Q: The target is the bacterial ribonuclease VapC: MENRVVIDTSVFLAILLQENDAKQYRQALLDIHKALVSSATMVEMYIVVSHRLGAEGIILLNQMLASDLFEVKSVTPEQAEIAQNGYLRYGKGRDPAGLNFGDLFSYALAKQEDLPLLFKGFDFSKTDLQSAL

The starting binder is this nanobody: QVQLQESGGGSVQAGGSLRLSCVASGSIDDIYRFDWYRQAPGKQRELVAGINRYGRTKYGDFVKGRFTISRDNAKNTVYLQMDSLKPEDTAVYYCAAVSEDPSLVILRYWGHGTQVTVSS

Computed backbone of the complex, before any changes:
């Protein structure tokens, strides 16, 4: 069976910034057949990568996203409803999970697609999503 | 860059066998995994089999033990042995490779495909 996951901004950043744990996320991506990325997550990645890494980082991000391993998914009204519910349950200031605005789009896509999420950090681990790691 | 070239396709009667080959060239040291996909007219491309650099394999559910993927690292070649072929196996078969280049970017490359036709 194809191994399909949703991928959060935190993983792209770990890889592109060469964080201490980048290797495990690269290994996870090497074993997948498709990674879904929210178009909102894509916007967030371009903003953060532009500020942190400049033009060289954008070149690398574009090379990653040009691979057909990644499928960028539109944000839909159904996803917005899922995101609203996710915020009410797990939102920053409401719950120890503390999901911020950007997190909600990765959350909503993973819930809608019924797929595990590849993420770094504590926020998503305290939600009802399955971890892809 | 990785280039992939498939061969071994053709026509065969139902119940017959074919062996597909895919030769990789270019930046081959970085290849982590080879996959075979297939696409019949009017259908979505679907995973047939995959094999990673450690020899671990995966198969699509429709394979049901009829196909075997293997690789020969010395020849940079991946094989798909297809036995007990059915007319439903008629498709273009594509080789794909997943690699991590020196900048640590993960990419997938595709071959051009080879036609397999299984007659009743």
């Amino acid at each position: 069976m194809e191994n399909r996951v949703v991928i959060d901004t935190s993983v792209f950043l770990a890889i592109l910034l060469q964080e201490n744990d980048a290797k495990q996320y690269r290994q996870a991506l090497l074993d997948i057949h498709k990674a879904l990325v929210s178009s909102a997550t894509m916007v967030e990645m371009y903003i953060v990568v532009s500020h942190r890494l400049g033009a060289e980082g954008i070149i690398l991000l574009n090379q990653m996203l040009a691979s057909d391993l990644f499928e960028v998914k539109s944000v839909t009204p159904e996803q917005a409803e899922i995101a609203q519910n996710g915020y009410l349950r797990y939102g920053k200031g409401r719950d120890p999970a503390g999901l911020n605005f950007g997190d909600l789009f990765s959350y909503a896509l993973a819930k809608q697609e019924d797929l595990p999420l590849l993420f770094k950090g504590f926020d998503f681990s305290k939600t009802d999503l399955q971890s892809a790691l | 860059q990785v280039q992939l070239q498939e061969s071994g396709g053709g026509s065969v009667q139902a119940g017959g066998s074919l062996r597909l080959s895919c030769v990789a060239s270019g930046s081959i040291d970085d290849i982590y995994r080879f996959d075979w996909y297939r696409q019949a007219p009017g259908k979505q491309r679907e995973l047939v089999a995959g094999i990673n650099r450690y020899g671990r394999t995966k198969y699509g559910d429709f394979v049901k033990g009829r196909f075997t993927i293997s690789r020969d690292n010395a020849k940079n070649t991946v094989y798909l042995q297809m036995d007990s072929l059915k007319p439903e196996d008629t498709a273009v078969y594509y080789c794909a490779a997943v690699s991590e280049d020196p900048s640590l970017v993960i990419l997938r490359y595709w071959g051009h495909g080879t036609q397999v036709t299984v007659s009743s």

Every structure and every verdict on binding here is a computed prediction, not a measurement.

The first trial is Arg33Glu in CDR1, numbering each chain sequentially. The binder's Arg33 hydrogen-bonds to the backbone of target Leu30 and Ile32. How would this mutation change engagement with the target?

A: It is predicted to weaken engagement greatly, so the starting design remains the baseline. The variant has no reliable bound position. Backbone carbonyls need hydrogen-bond donors, which arginine offers and glutamate lacks, and that probably matters here.

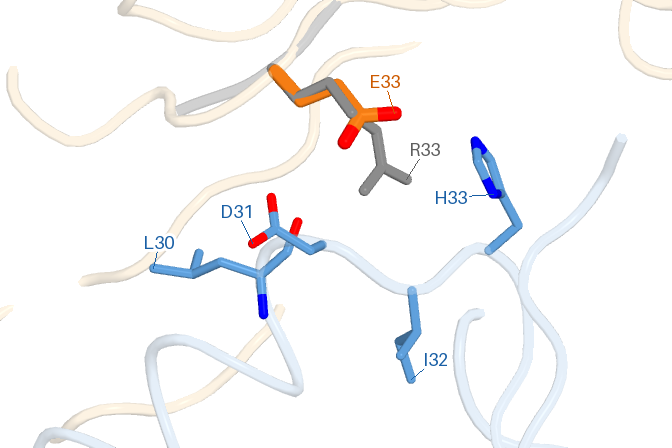
Arg33Glu laid onto the earlier design's pose, with the old side chain gray, the new one orange, and target Leu30, Asp31, Ile32 and His33 blue. These views use one predicted model apiece and draw its polar contacts as dashes; some don't hold up in repeat predictions, and the text doesn't count them.

Q: Leu107Val shortens a CDR3 residue that only grazes target Gln63, Ser67 and Leu69. Which binds more tightly, the variant or the baseline?

A: Neither; they look equivalent in the prediction, and the baseline stays. Valine just brushes Ser67. Leucine apparently contributes little that shortening could remove.

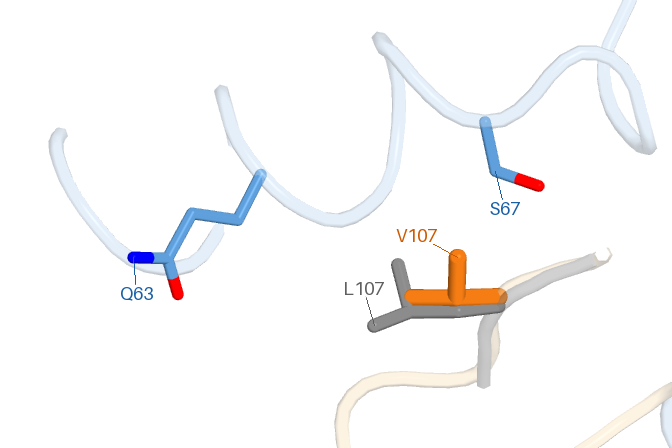
Leu107Val beside target Gln63 and Ser67.

Q: Arg33Tyr puts an aromatic ring where arginine bonds to the backbone of target Leu30 and Ile32. Is this variant a tighter or looser binder?

A: Far looser, by prediction, so Arg33 stays. No dependable pose emerges. Tyrosine can donate a hydrogen bond, but its hydroxyl probably cannot replace arginine's broad, charged guanidinium group.

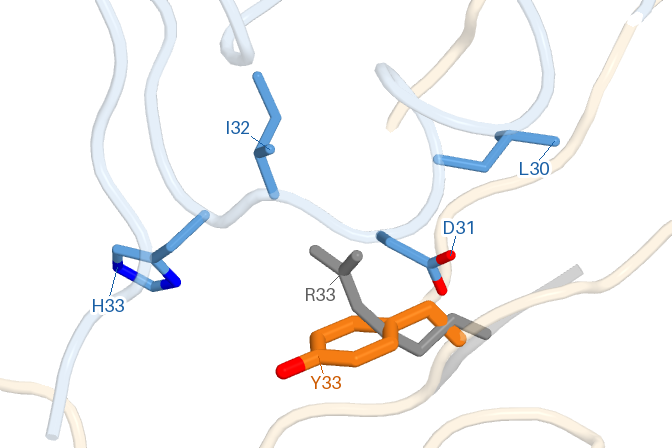
Arg33Tyr with target Leu30, Asp31, Ile32 and His33.

Q: Leu107Lys replaces the leucine that skims target Gln63, Ser67 and Leu69. Would it be expected to raise or lower binding?

A: Raise it, most likely, and this variant becomes the baseline. Lys107 rests against Gln63 and Ser67, while the binder's Ile106 gains contact with target Met64. A long, flexible chain with a charged tip plausibly suits these polar neighbours better than leucine or valine.

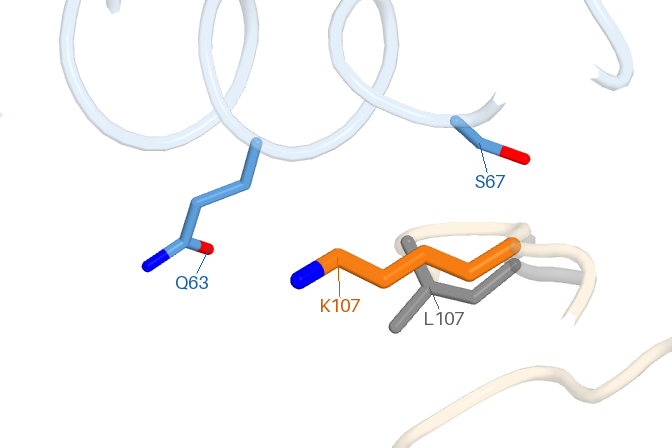
Leu107Lys beside target Gln63 and Ser67.

Q: Next is Arg108Phe in CDR3. Arg108 forms a salt bridge with target Asp68, hydrogen-bonds to the backbone of His33 and Asp68, and lies against Asp68 and Leu69. Its own backbone bonds to target Ser67, and its charge sits near Lys34. Is the variant a weaker or stronger partner?

A: Stronger, the prediction suggests, and Phe108 joins Lys107 in the baseline. The ring keeps the packing against Asp68 and Leu69 without arginine's polar bonds. Elsewhere some contacts go, while binder Arg33 and Asp35 gain contact with target His33. Hydrophobic packing and relief from repulsion by Lys34 may outweigh the lost bonds.

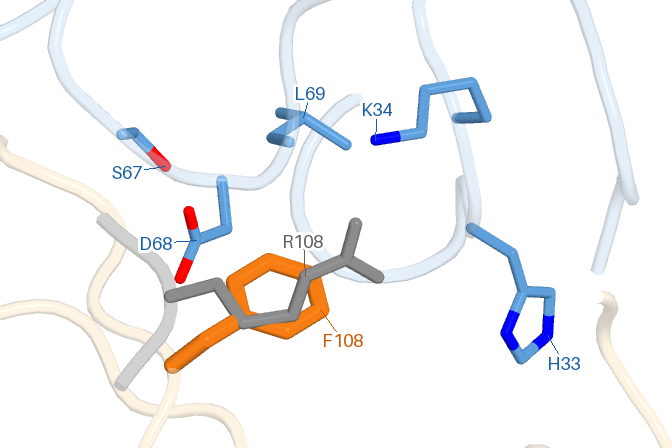
Arg108Phe among target His33, Lys34, Ser67, Asp68 and Leu69.

Q: Val105Pro changes a CDR3 residue lying against target Gln63. True or false: the variant and the baseline bind about equally?

A: False; the variant is predicted to bind worse and is set aside. Proline still meets Gln63, but around target Arg26, backbone hydrogen bonds from binder Asp101 and Leu104 appear as the Glu100 salt bridge and Leu104 packing disappear. Proline's rigid ring may force a less suitable loop shape.

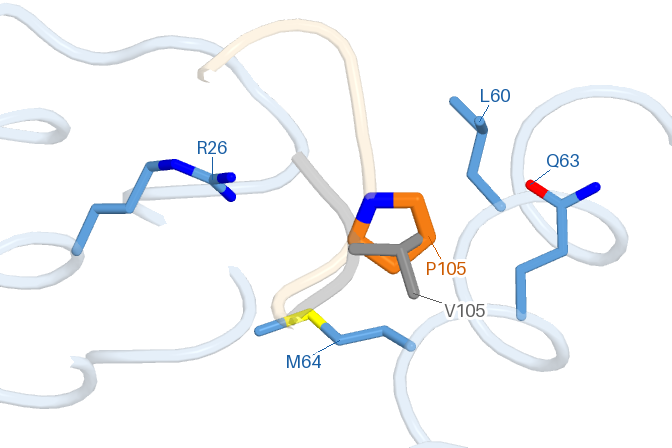
Val105Pro with target Arg26, Leu60, Gln63 and Met64.

Q: Glu100Ser removes the CDR3 glutamate that pairs with target Arg26 and leans on Leu30. How would engagement change?

A: Predicted engagement is essentially unchanged, so the baseline keeps Glu100. Serine hardly reaches either residue, and binder Leu104 shifts from target Arg26 to Leu60. The salt bridge seems to add little, perhaps because water satisfies those charges nearly as well.

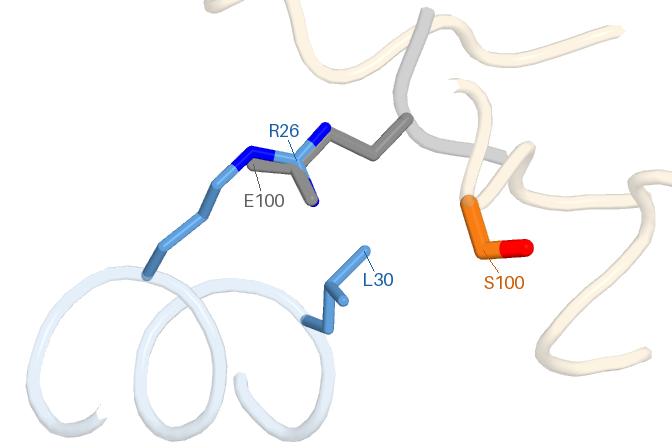
Glu100Ser beside target Arg26 and Leu30.

Q: Phe108Pro replaces the ring resting on target Asp68 and Leu69. Which binds more tightly, this variant or the baseline?

A: The baseline, by a wide predicted margin, and it stays. Proline touches Asp68 but loses Leu69. The hydrogen bond from binder Trp110 to Asp68 also goes, as do contacts with target Arg26. Lost hydrophobic surface and a constrained backbone probably both contribute.

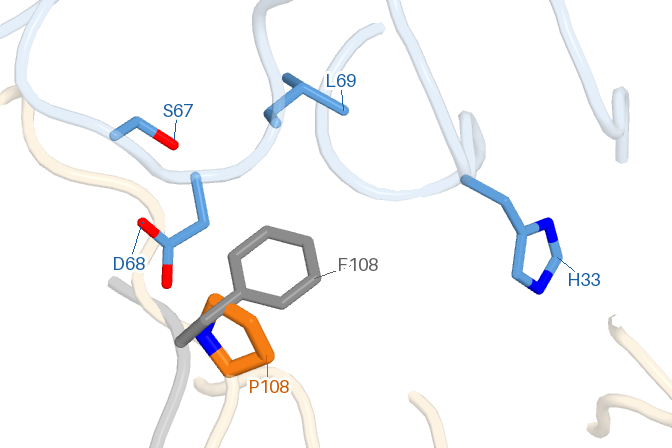
Phe108Pro with target His33, Ser67, Asp68 and Leu69.

Q: Val105Arg puts a long, charged side chain where valine meets target Gln63. Is it tighter or looser than the baseline?

A: Looser, as modelled, so Val105 remains. Arginine lies against target Ala66 instead, and binder Leu104 gains Leu60 and Met64, but binder Trp110 loses its bond to Asp68. Taken with proline, this suggests the loop prefers a compact residue with an ordinary backbone here.

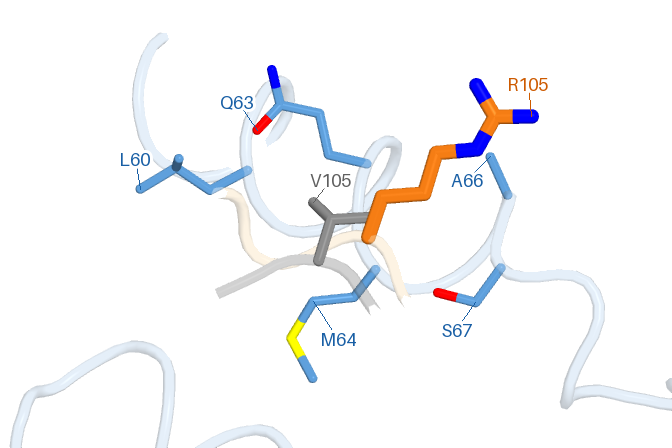
Val105Arg among target Leu60, Gln63, Met64, Ala66 and Ser67.

Q: Tyr32Ile alters a CDR1 tyrosine that hydrogen-bonds to target Gln27 and Asp31 and nestles against both, along with Leu30. Would binding be expected to rise or fall?

A: It is expected to fall sharply, and Tyr32 is kept. Isoleucine retains only Leu30, and binder Asn52 loses its hold on target Met1 and Asp31. This partly polar patch probably needs tyrosine's combination of a broad ring and a hydroxyl.

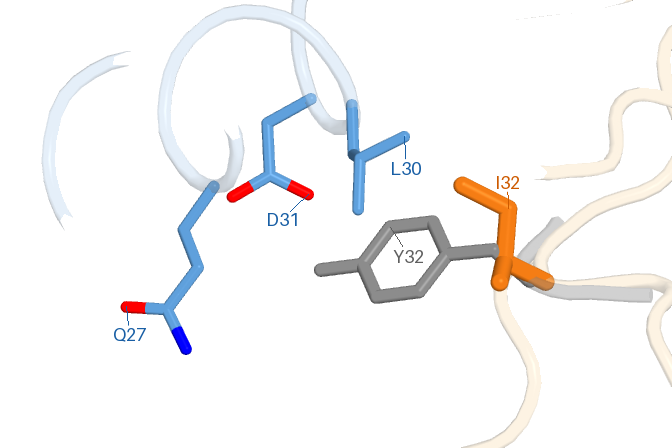
Tyr32Ile beside target Gln27, Leu30 and Asp31.

Q: Phe108Leu swaps the ring against target Asp68 and Leu69 for an aliphatic side chain. Is this a weaker or stronger partner?

A: Weaker, it appears from the prediction, so Phe108 stays. Leucine keeps both contacts and adds a backbone hydrogen bond to target Ser67, but among other shifts, binder Asp35 and Asn52 lose contact with target His33 and Met1, respectively. Hydrophobicity alone seems insufficient; the larger, flat ring may seat the whole binder better.

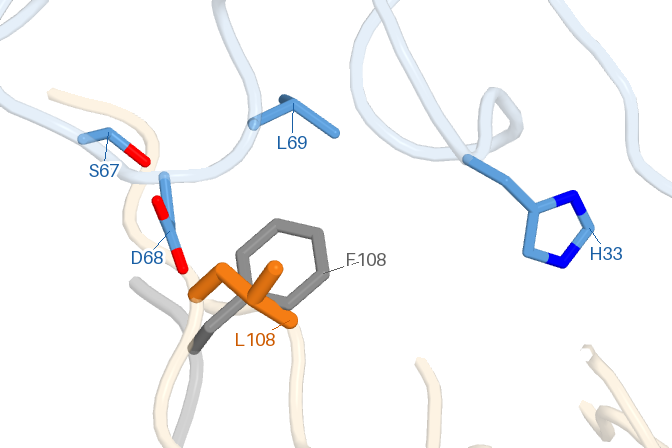
Phe108Leu with target His33, Ser67, Asp68 and Leu69.

Q: Arg33Trp replaces the arginine that bonds to the backbone of target Leu30 and Ile32 and now also touches His33. The claim is that variant and baseline bind about equally. True or false?

A: False; predicted binding is far worse, and the baseline stands. The variant cannot be placed on the target with confidence. With glutamate, tyrosine and tryptophan all faring badly, the site likely depends on arginine's reach, charge and hydrogen-bond donors.

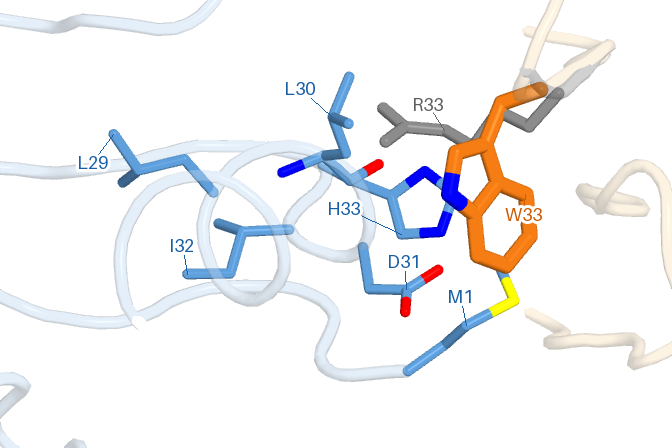
Arg33Trp laid onto the earlier design's pose, with target Met1 and Leu29 through His33.

Q: Ser99Leu enlarges a CDR3 residue that only brushes target Leu30. What would that do to engagement?

A: It leaves computed engagement about the same and is not carried forward. Leucine also merely grazes Leu30. Binder Asp101 and Ser103 gain backbone hydrogen bonds to target Arg26, while Glu100 loses its salt bridge. The added bulk apparently finds no target surface to cover.

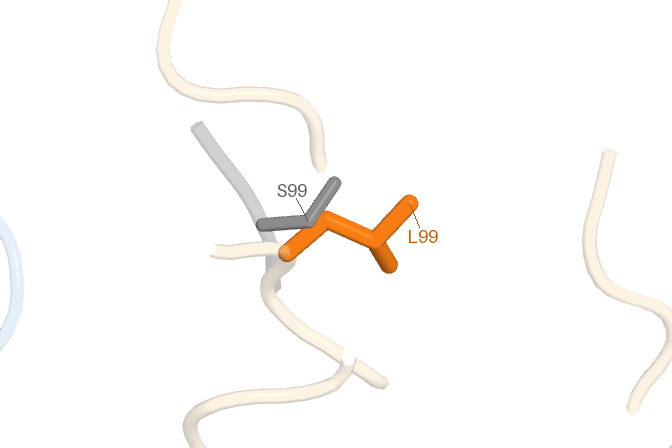
Ser99Leu, with no target residue close enough to be drawn.

Q: Ile106Val trims a CDR3 residue that sits against target Leu29 and Leu30 and makes a backbone hydrogen bond to Ser67. Which binds more tightly, variant or baseline?

A: The variant is predicted to, and it becomes the baseline. Valine keeps those contacts and adds target Leu69, while binder Val105 trades Gln63 for Arg26 and Met64. The smaller side chain may let the loop settle more snugly among the target's leucines.

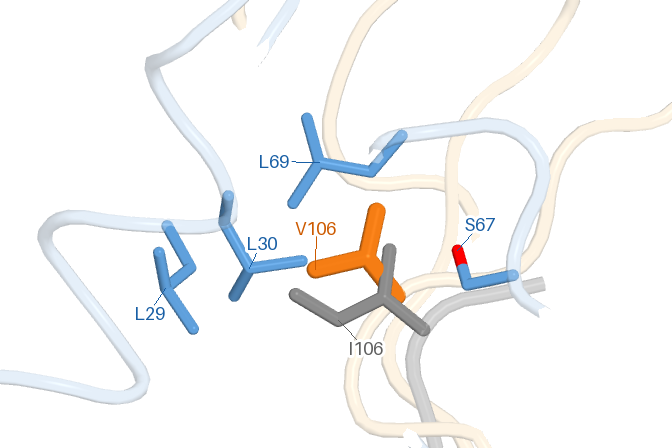
Ile106Val among target Leu29, Leu30, Ser67 and Leu69.

Q: Asn52Ser shortens a CDR2 residue that touches target Met1 and hydrogen-bonds to Asp31. Is the variant tighter or looser?

A: Looser in the prediction, so Asn52 stays. Serine loses the Asp31 bond and scarcely reaches Met1. It is probably too short, and added contacts elsewhere with target Arg26 and Gln27 do not seem to compensate.

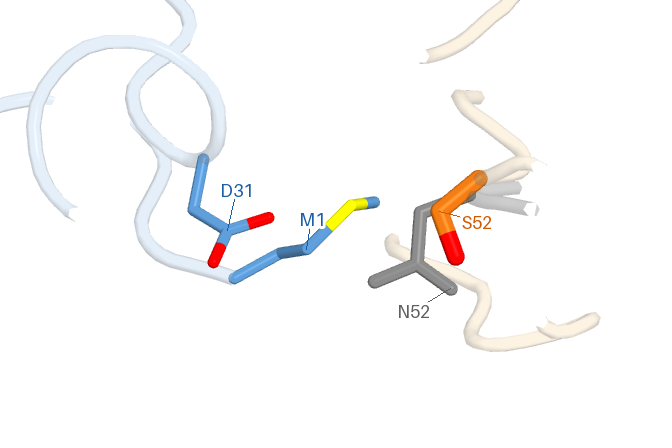
Asn52Ser beside target Met1 and Asp31.

Q: Val98Ser changes a CDR3 residue that has only a glancing contact with target Leu30. Would it be expected to raise or lower binding?

A: Lower it greatly, by prediction, so Val98 remains. Serine makes no lasting target contact, but so small a direct loss hardly explains the result. Among wider shifts, binder Arg33 loses its bond to the backbone of target Ile32. Valine may support the binding loops from within.

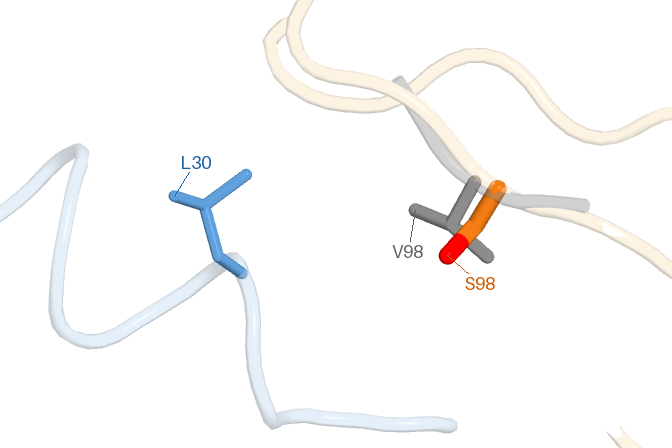
Val98Ser near target Leu30.

Q: Which design is best overall?

A: The one carrying Ile106Val, Leu107Lys and Arg108Phe. It is predicted to bind far better than the start, with a confidently modelled interface.

Its sequence is: QVQLQESGGGSVQAGGSLRLSCVASGSIDDIYRFDWYRQAPGKQRELVAGINRYGRTKYGDFVKGRFTISRDNAKNTVYLQMDSLKPEDTAVYYCAAVSEDPSLVVKFYWGHGTQVTVSS

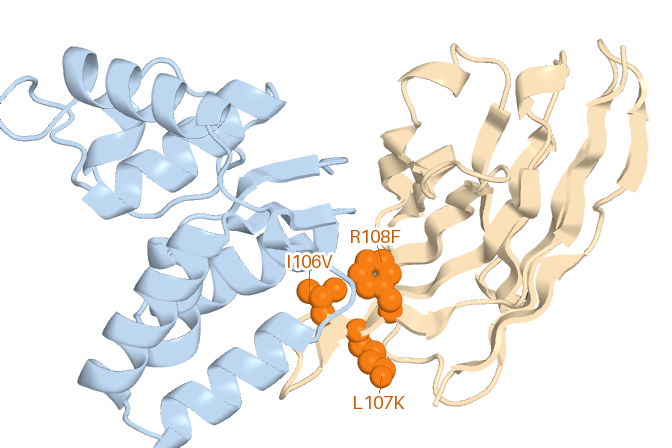
The whole final complex, with the target pale blue, the binder pale orange, and side chains that differ from the start as orange spheres.

Q: What does this target want from a binder?

A: The predictions favor specific polar partners for the target's stretch from Gln27 to Ile32: binder Arg33 to bond to the backbone, Tyr32 to supply a ring and hydroxyl, and Asn52 to reach target Asp31.

In CDR3, they favor well-fitted hydrophobic side chains, with compact Val106 among target Leu29, Leu30 and Leu69, and aromatic Phe108 against Asp68 and Leu69. Binder Lys107 suits the polar surface at Gln63 and Ser67, while valines at binder positions 98 and 105 probably maintain the loop's shape. Positions 99 and 100 tolerate the mutations tried, even at the cost of a salt bridge.

They disfavor replacing the binder's Arg33, shrinking Tyr32 or Asn52, and placing serine at 98, proline or arginine at 105 or 108, or leucine at 108.